The starting design is a nanobody modelled against a DUF4313 domain-containing protein from Mammaliicoccus sciuri.

Target: MKVNYNNKTLKIDVELYLTGTTGIIAYDEDGEVYGQLTTNTVVPMLEEWITVDTNNYPSVDKALIEAGIIEQEPITYVHSGFCSYPMYSLTDEVCSIALESSE

Starting nanobody: QVQLQESGGGLVQAGGSLRLSCAASGRTDSIYAMGWFRQAPGKEREFVAAINLSSGSTYDADSVKGRFAISRDNAKNTVYLQMNSLKPEDTAVYYCAAFARYREGGRLVRFRYWGQGTQVTVSS

This is the structural model for those sequences.
């Protein structure tokens, strides 16, 4: 999966964490880790609900929406420390890919 | 395929308590989580609380943390919302939601089911 962010084309992997939540890891075009675009602040208990790290990656939720990775409307906001993070549902297509990868 | 039956809403004075119930029926084996949302007049629907039915883990919205508690009775596929220290700002229609998932023809199919809503009115 690919996302245009910060004048870069990033490769996106959706991974299931040990806590039962799902994470989004971004790689640059050279295959190096760009970063983790999600946070592990509060576990939402649903694999399809992810918390986007808009603090370290400003507006990356908009890029993920445009790429069809997450649904357009945040479900809620999660507060951790001094930061507020939007929580979104993964799209059906991406959720299916993540489940296949975890098998 | 899943039906949700809510109960427990009503009129209560500020500082009071209510307990909402939501019973799921039908294809309940496909439900992996249940929760509560609310909608006040002229506002968008707001997440309140959810519970993972397998792990029992819960998540509460910050606006209700410490005052509301979600719980479950897995024997009947029923979830509860205990609402304490109620405020006029909690006045809304409360909707039960069920989150279901299953494979059909090798494709993931996700469903979100909603109850009809129950009115909670908190008088000052």

Numbering is sequential along each chain, with no antibody scheme. The nanobody's CDR1 and CDR2 lie along the target's loop from Val42 to Glu48. Its CDR3 reaches the target's Trp49 and the helix bearing Asp92, Cys95, Ser96 and Leu99, while its framework rests on the target's Ile75, Thr76 and His79.

All structures and binding outcomes here are computed, not measured. Each step modifies the incumbent, the best design so far. Swapped residues are always the nanobody's, and the partners they touch are the target's.

The first step puts valine in place of both Tyr59 and Leu108, histidine in place of Arg110 and leucine in place of Arg112. Tyr59 rests on Val42, Met45 and Met87, Leu108 on the helix, and Arg110 pairs with Glu48 and Asp92. Predicted binding is weaker. No reliable pose emerges, so the cause is unclear.

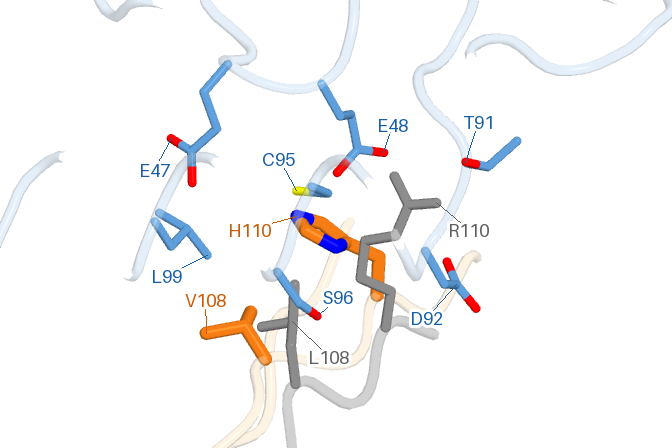
Histidine 110 and valine 108, overlaid on the earlier pose near the target's Asp92 and Cys95, with old side chains gray, new ones orange and target residues blue. These views use one predicted model apiece and draw its polar contacts as dashes; the text counts only contacts that most of the models share.

Next comes arginine in place of Tyr32, which touches Leu46 and hydrogen-bonds to Glu48, and tyrosine in place of Leu108, which covers Cys95, Ser96 and Leu99. Predicted affinity is higher, making this the incumbent. Arg32 keeps Leu46 and forms salt bridges with Glu47 and Glu48, so its charge probably suits this acidic loop. Tyr108 lies against Ser96 and Leu99, its backbone hydrogen-bonding to Ser96. Either swap could be responsible.

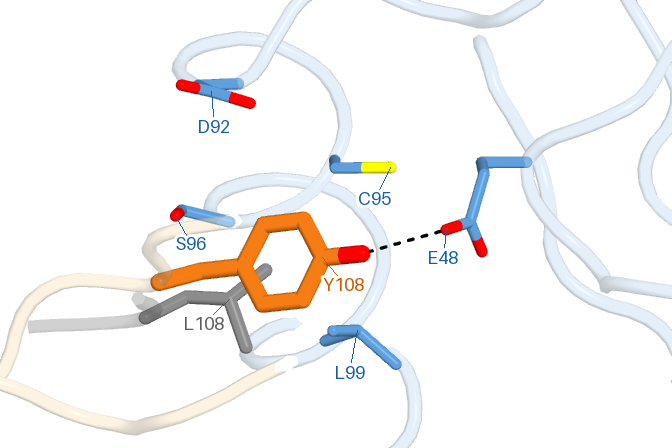
Tyrosine in place of Leu108, beside the target's Ser96 and Leu99.

Step three restores Tyr32 and Leu108, adding tyrosine in place of Arg103 and aspartate in place of Arg112, arginines that pair with Glu103 and Glu71 respectively. The modelled interaction gets much weaker. The pose is uncertain, but shedding positive charge against an acidic surface is a plausible cause.

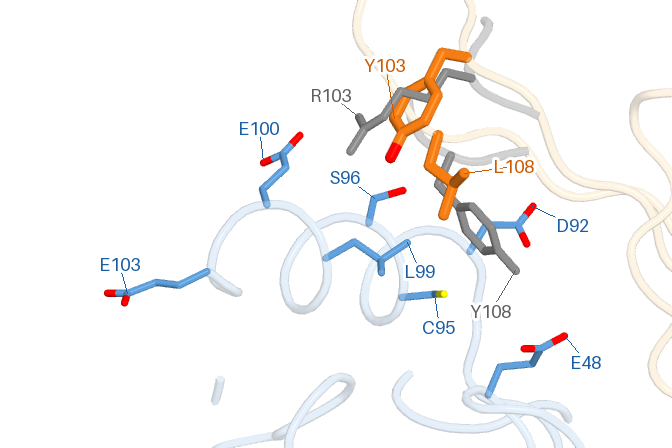
Leucine 108 and tyrosine 103, with the target's Leu99 and Glu103.

Histidine then goes in place of both Tyr59, which contacts Val42 and Met45, and Phe99, which contacts Leu46 and Trp49. The predicted effect is strongly negative. The model cannot settle on a pose; the more polar rings may suit these greasy patches poorly.

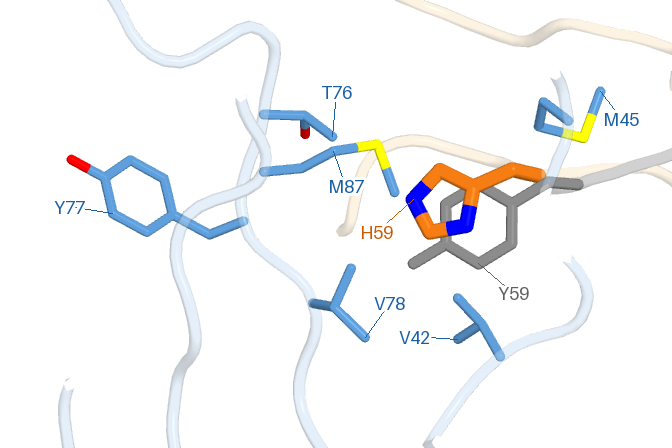
Histidine in place of Tyr59, near the target's Val42 and Met45.

Step five tries leucine in place of Tyr59, and tryptophan in place of Thr58, which only grazes Met45. Predicted binding is stronger, and both swaps carry forward. Leu59 sits against Met45 and Met87, while Trp58 remains peripheral. An aliphatic side chain may fit the methionines better, though the swaps are not separated.

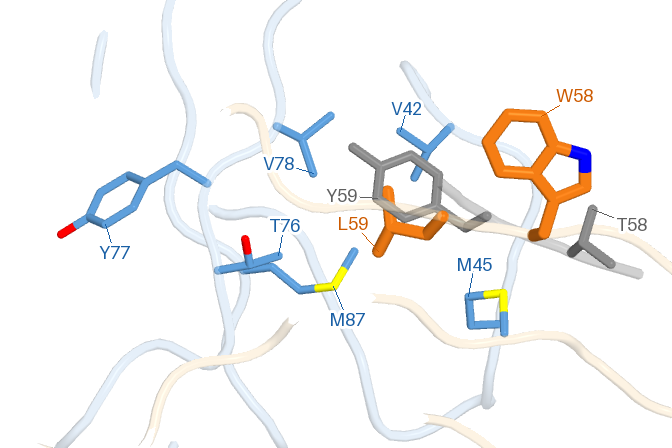
Leucine 59 and tryptophan 58, near the target's Met45 and Met87.

Asparagine in place of Arg32 and valine in place of Arg110 change residues that both pair with Glu48. With them come isoleucine in place of Trp58, by Met45, and tyrosine in place of Phe99, on Leu46 and Trp49. Predicted affinity is lower. Tyr99 keeps its partners, but Asn32 and Val110 hardly reach the target, which probably explains the decline.

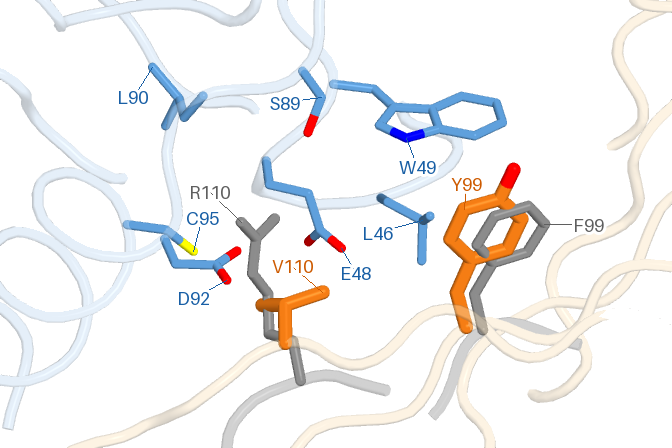
Valine 110 and tyrosine 99, with the target's Trp49 and Asp92.

Step seven puts tyrosine in place of both Arg32, on the acidic loop, and Leu59, on the methionines. It adds asparagine in place of Ser57, which skims Val43 to Met45, and tryptophan in place of Phe111, which has no steady partner. Predicted binding is far weaker. No dependable pose results, though undoing earlier swaps may contribute.

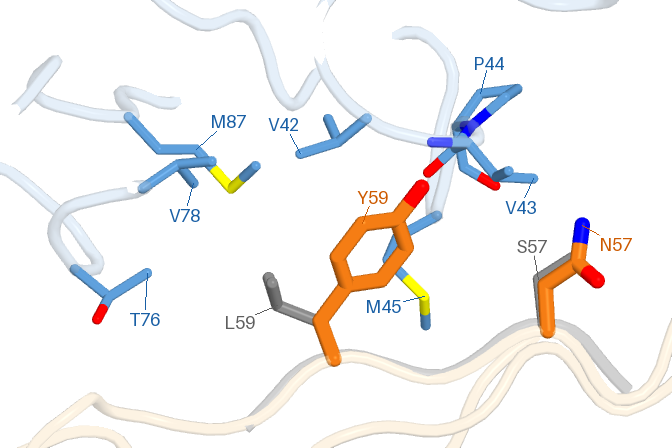
Tyrosine 59 and asparagine 57, overlaid on the earlier pose near the target's Val43 and Met45.

Now proline goes in place of Phe99, on Leu46 and Trp49, and asparagine in place of Arg112, which bonds to Glu71 and Ser89. Predicted affinity is much lower. Pro99 retains only Leu46, and Asn112 finds no lasting partner. Losing the aromatic contact and the salt bridge could both matter.

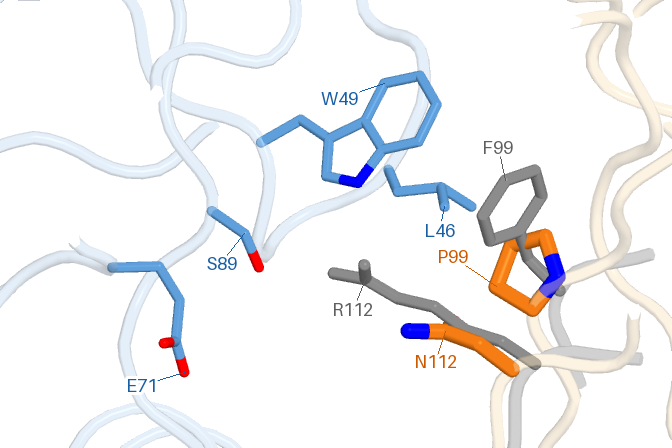
Proline 99 and asparagine 112, with the target's Trp49 and Glu71.

Step nine brings methionine in place of Ala50, against Trp49, and tyrosine in place of Arg110, between Glu48, Asp92 and Cys95. Predicted binding is about the same, so the incumbent stays. Met50 adds Met45, while Tyr110 fills the arginine's site and hydrogen-bonds to Glu47. These contacts may offset the lost salt bridges.

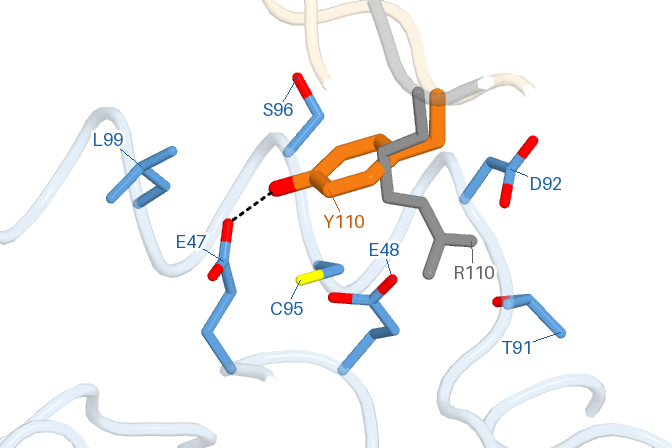
Tyrosine in place of Arg110, by the target's Glu47, Asp92 and Cys95.

The next step puts leucine in place of that same Arg110, asparagine in place of the lightly touching Ser57, lysine in place of Arg103, which pairs with Glu103, and isoleucine in place of Val109, which lacks a steady contact. The modelled interaction gets much stronger, and all four swaps join the incumbent. Asn57 meets Val43 and hydrogen-bonds to the backbone of Pro44. Leu110 nestles against Glu48, Asp92 and Cys95, its backbone bonding to Asp92. Lys103 loses the salt bridge, and Ile109 just brushes Asp92. Closer fit seems to outweigh the lost charge pairs, though no swap is isolated.

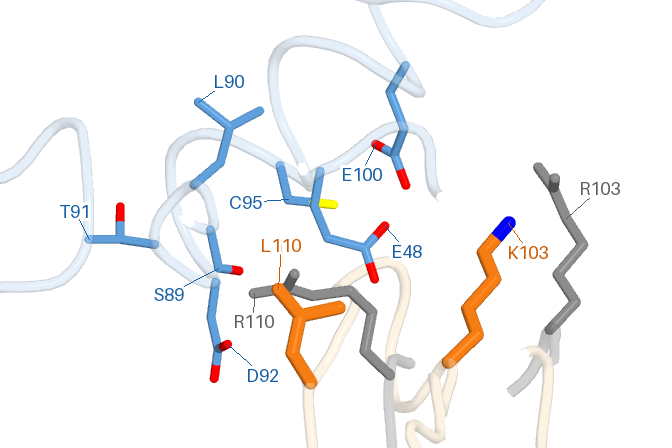
Leucine 110 and lysine 103, with the target's Glu48, Asp92 and Cys95.

Step eleven tests phenylalanine in place of Arg32, the partner of Glu47 and Glu48, and lysine in place of Gly106, which grazes Glu100. The predicted effect is sharply negative. Lys106 leans on Glu100 and Phe32 on Leu46 and Glu48, but the salt bridges from position 32 vanish, as does that from the nanobody's Arg101 to Glu48. The loop probably favors charge over a ring.

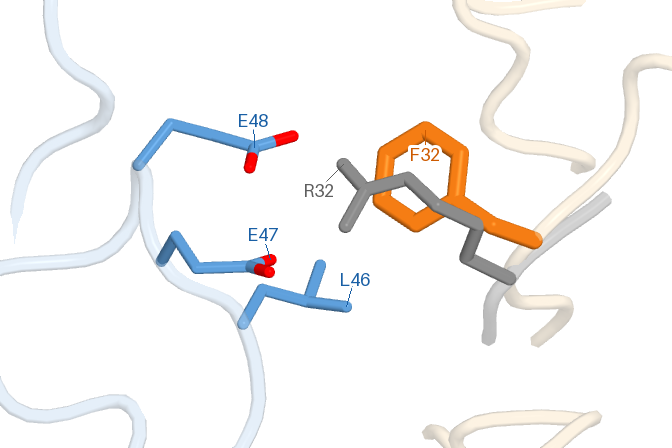
Phenylalanine in place of Arg32, beside the target's Leu46, Glu47 and Glu48.

In CDR2, serine goes in place of both Asn52, which bonds to Met45's backbone, and the peripheral Trp58. Tyrosine goes in place of both Asn57, which bonds to Pro44's backbone, and Leu59, on Val42 and the methionines. Predicted affinity is lower. Those hydrogen bonds disappear, and Tyr59 leaves the methionines for Thr76 and Val78, likely loosening the hold on the loop.

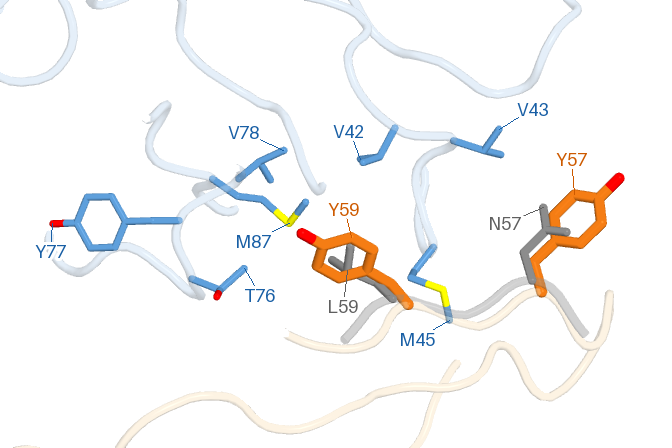
Tyrosines 59 and 57, near the target's Val43, Thr76 and Val78.

Step thirteen puts tyrosine in place of both Ala50 and Phe99, which touch Trp49, with phenylalanine in place of Trp58 and glutamate in place of Ile109, both marginal contacts. Predicted binding is much weaker. Both tyrosines still touch Trp49, so the contacts explain little. Crowding there, or Glu109's negative charge near Asp92, may be responsible.

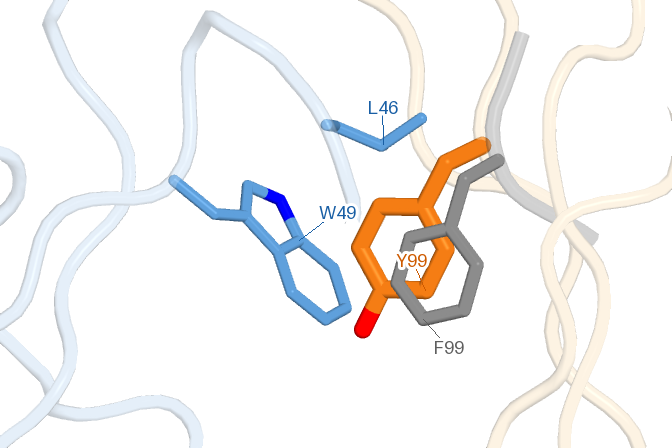
Tyrosine in place of Phe99, by the target's Leu46 and Trp49.

Serine in place of Asn57, which holds Val43 and Pro44, comes next, with leucine in place of Phe99, on Leu46 and Trp49. The modelled interaction gets far weaker. Ser57 lacks the backbone hydrogen bond, Leu99 of the nanobody misses Leu46, and Leu59 loses Met45. The shorter reach at both swapped positions probably costs grip.

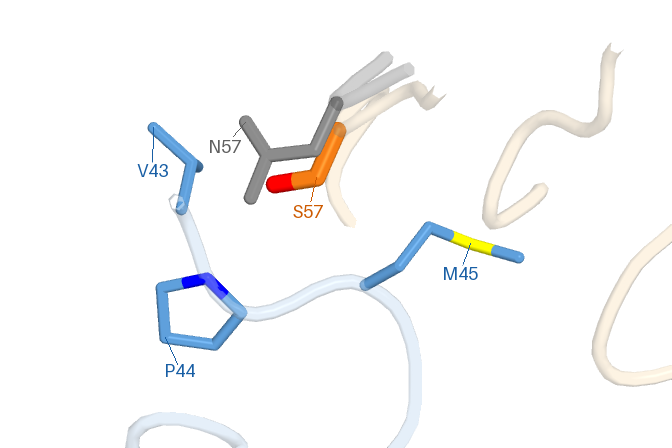
Serine in place of Asn57, along the target's Val43, Pro44 and Met45.

Step fifteen again has leucine in place of Phe99, now with asparagine in place of Leu59, which covers Val42, Met45 and Met87. Predicted affinity is far lower. No trustworthy pose is found, but an amide seems a poor match for that nonpolar patch.

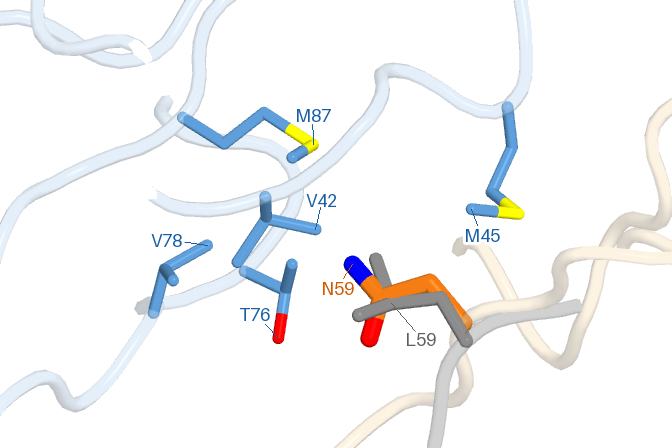
Asparagine in place of Leu59, near the target's Val42, Met45 and Met87.

Step sixteen puts tyrosine in place of Arg32, on the acidic loop, arginine in place of Leu110, on Glu48, Asp92 and Cys95, and threonine in place of the marginal Trp58 and Ile109. The predicted effect is heavily negative. Arg110 pairs with Glu48, Glu71 and Asp92, but Tyr32 forms no salt bridges, Phe99 loses Leu46 and Tyr108 no longer lies against Ser96. The new charge pairs apparently cannot compensate.

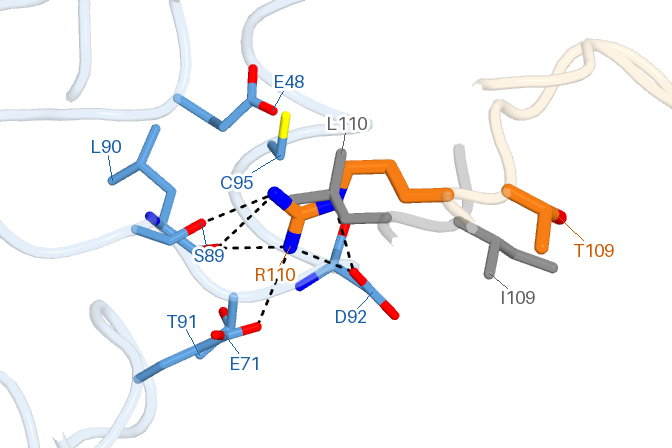
Arginine 110 and threonine 109, with the target's Glu48, Glu71 and Asp92.

The best design is the one from step ten. It carries Arg32, Asn57, Trp58, Leu59, Lys103, Tyr108, Ile109 and Leu110, with a confidently modelled interface and far stronger predicted binding than the start.

Final nanobody: QVQLQESGGGLVQAGGSLRLSCAASGRTDSIRAMGWFRQAPGKEREFVAAINLSSGNWLDADSVKGRFAISRDNAKNTVYLQMNSLKPEDTAVYYCAAFARYKEGGRYILFRYWGQGTQVTVSS

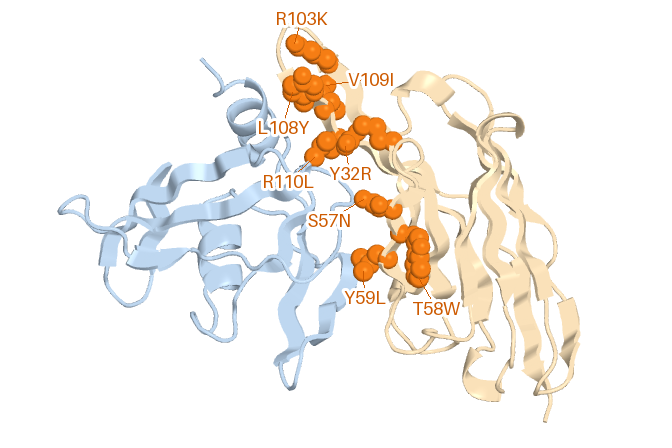
The final complex, with the target pale blue, the nanobody pale orange and changed side chains as orange spheres.

Since swaps always come in groups, the lessons are inferences. The predictions favor arginines at nanobody positions 32 and 101, facing the target's Glu47 and Glu48, and asparagines at 52 and 57, bonding to its loop backbone. They favor leucine at 59 on the methionine patch, phenylalanine at 99 across Leu46 and Trp49, and tyrosine at 108 and leucine at 110 along the helix. They disfavor removing the charge at 32, placing polar residues at 59, replacing Phe99 and adding acids to CDR3. Positive charge is not needed everywhere: at 110, the best predicted design uses a close-fitting nonpolar side chain even among the target's acids.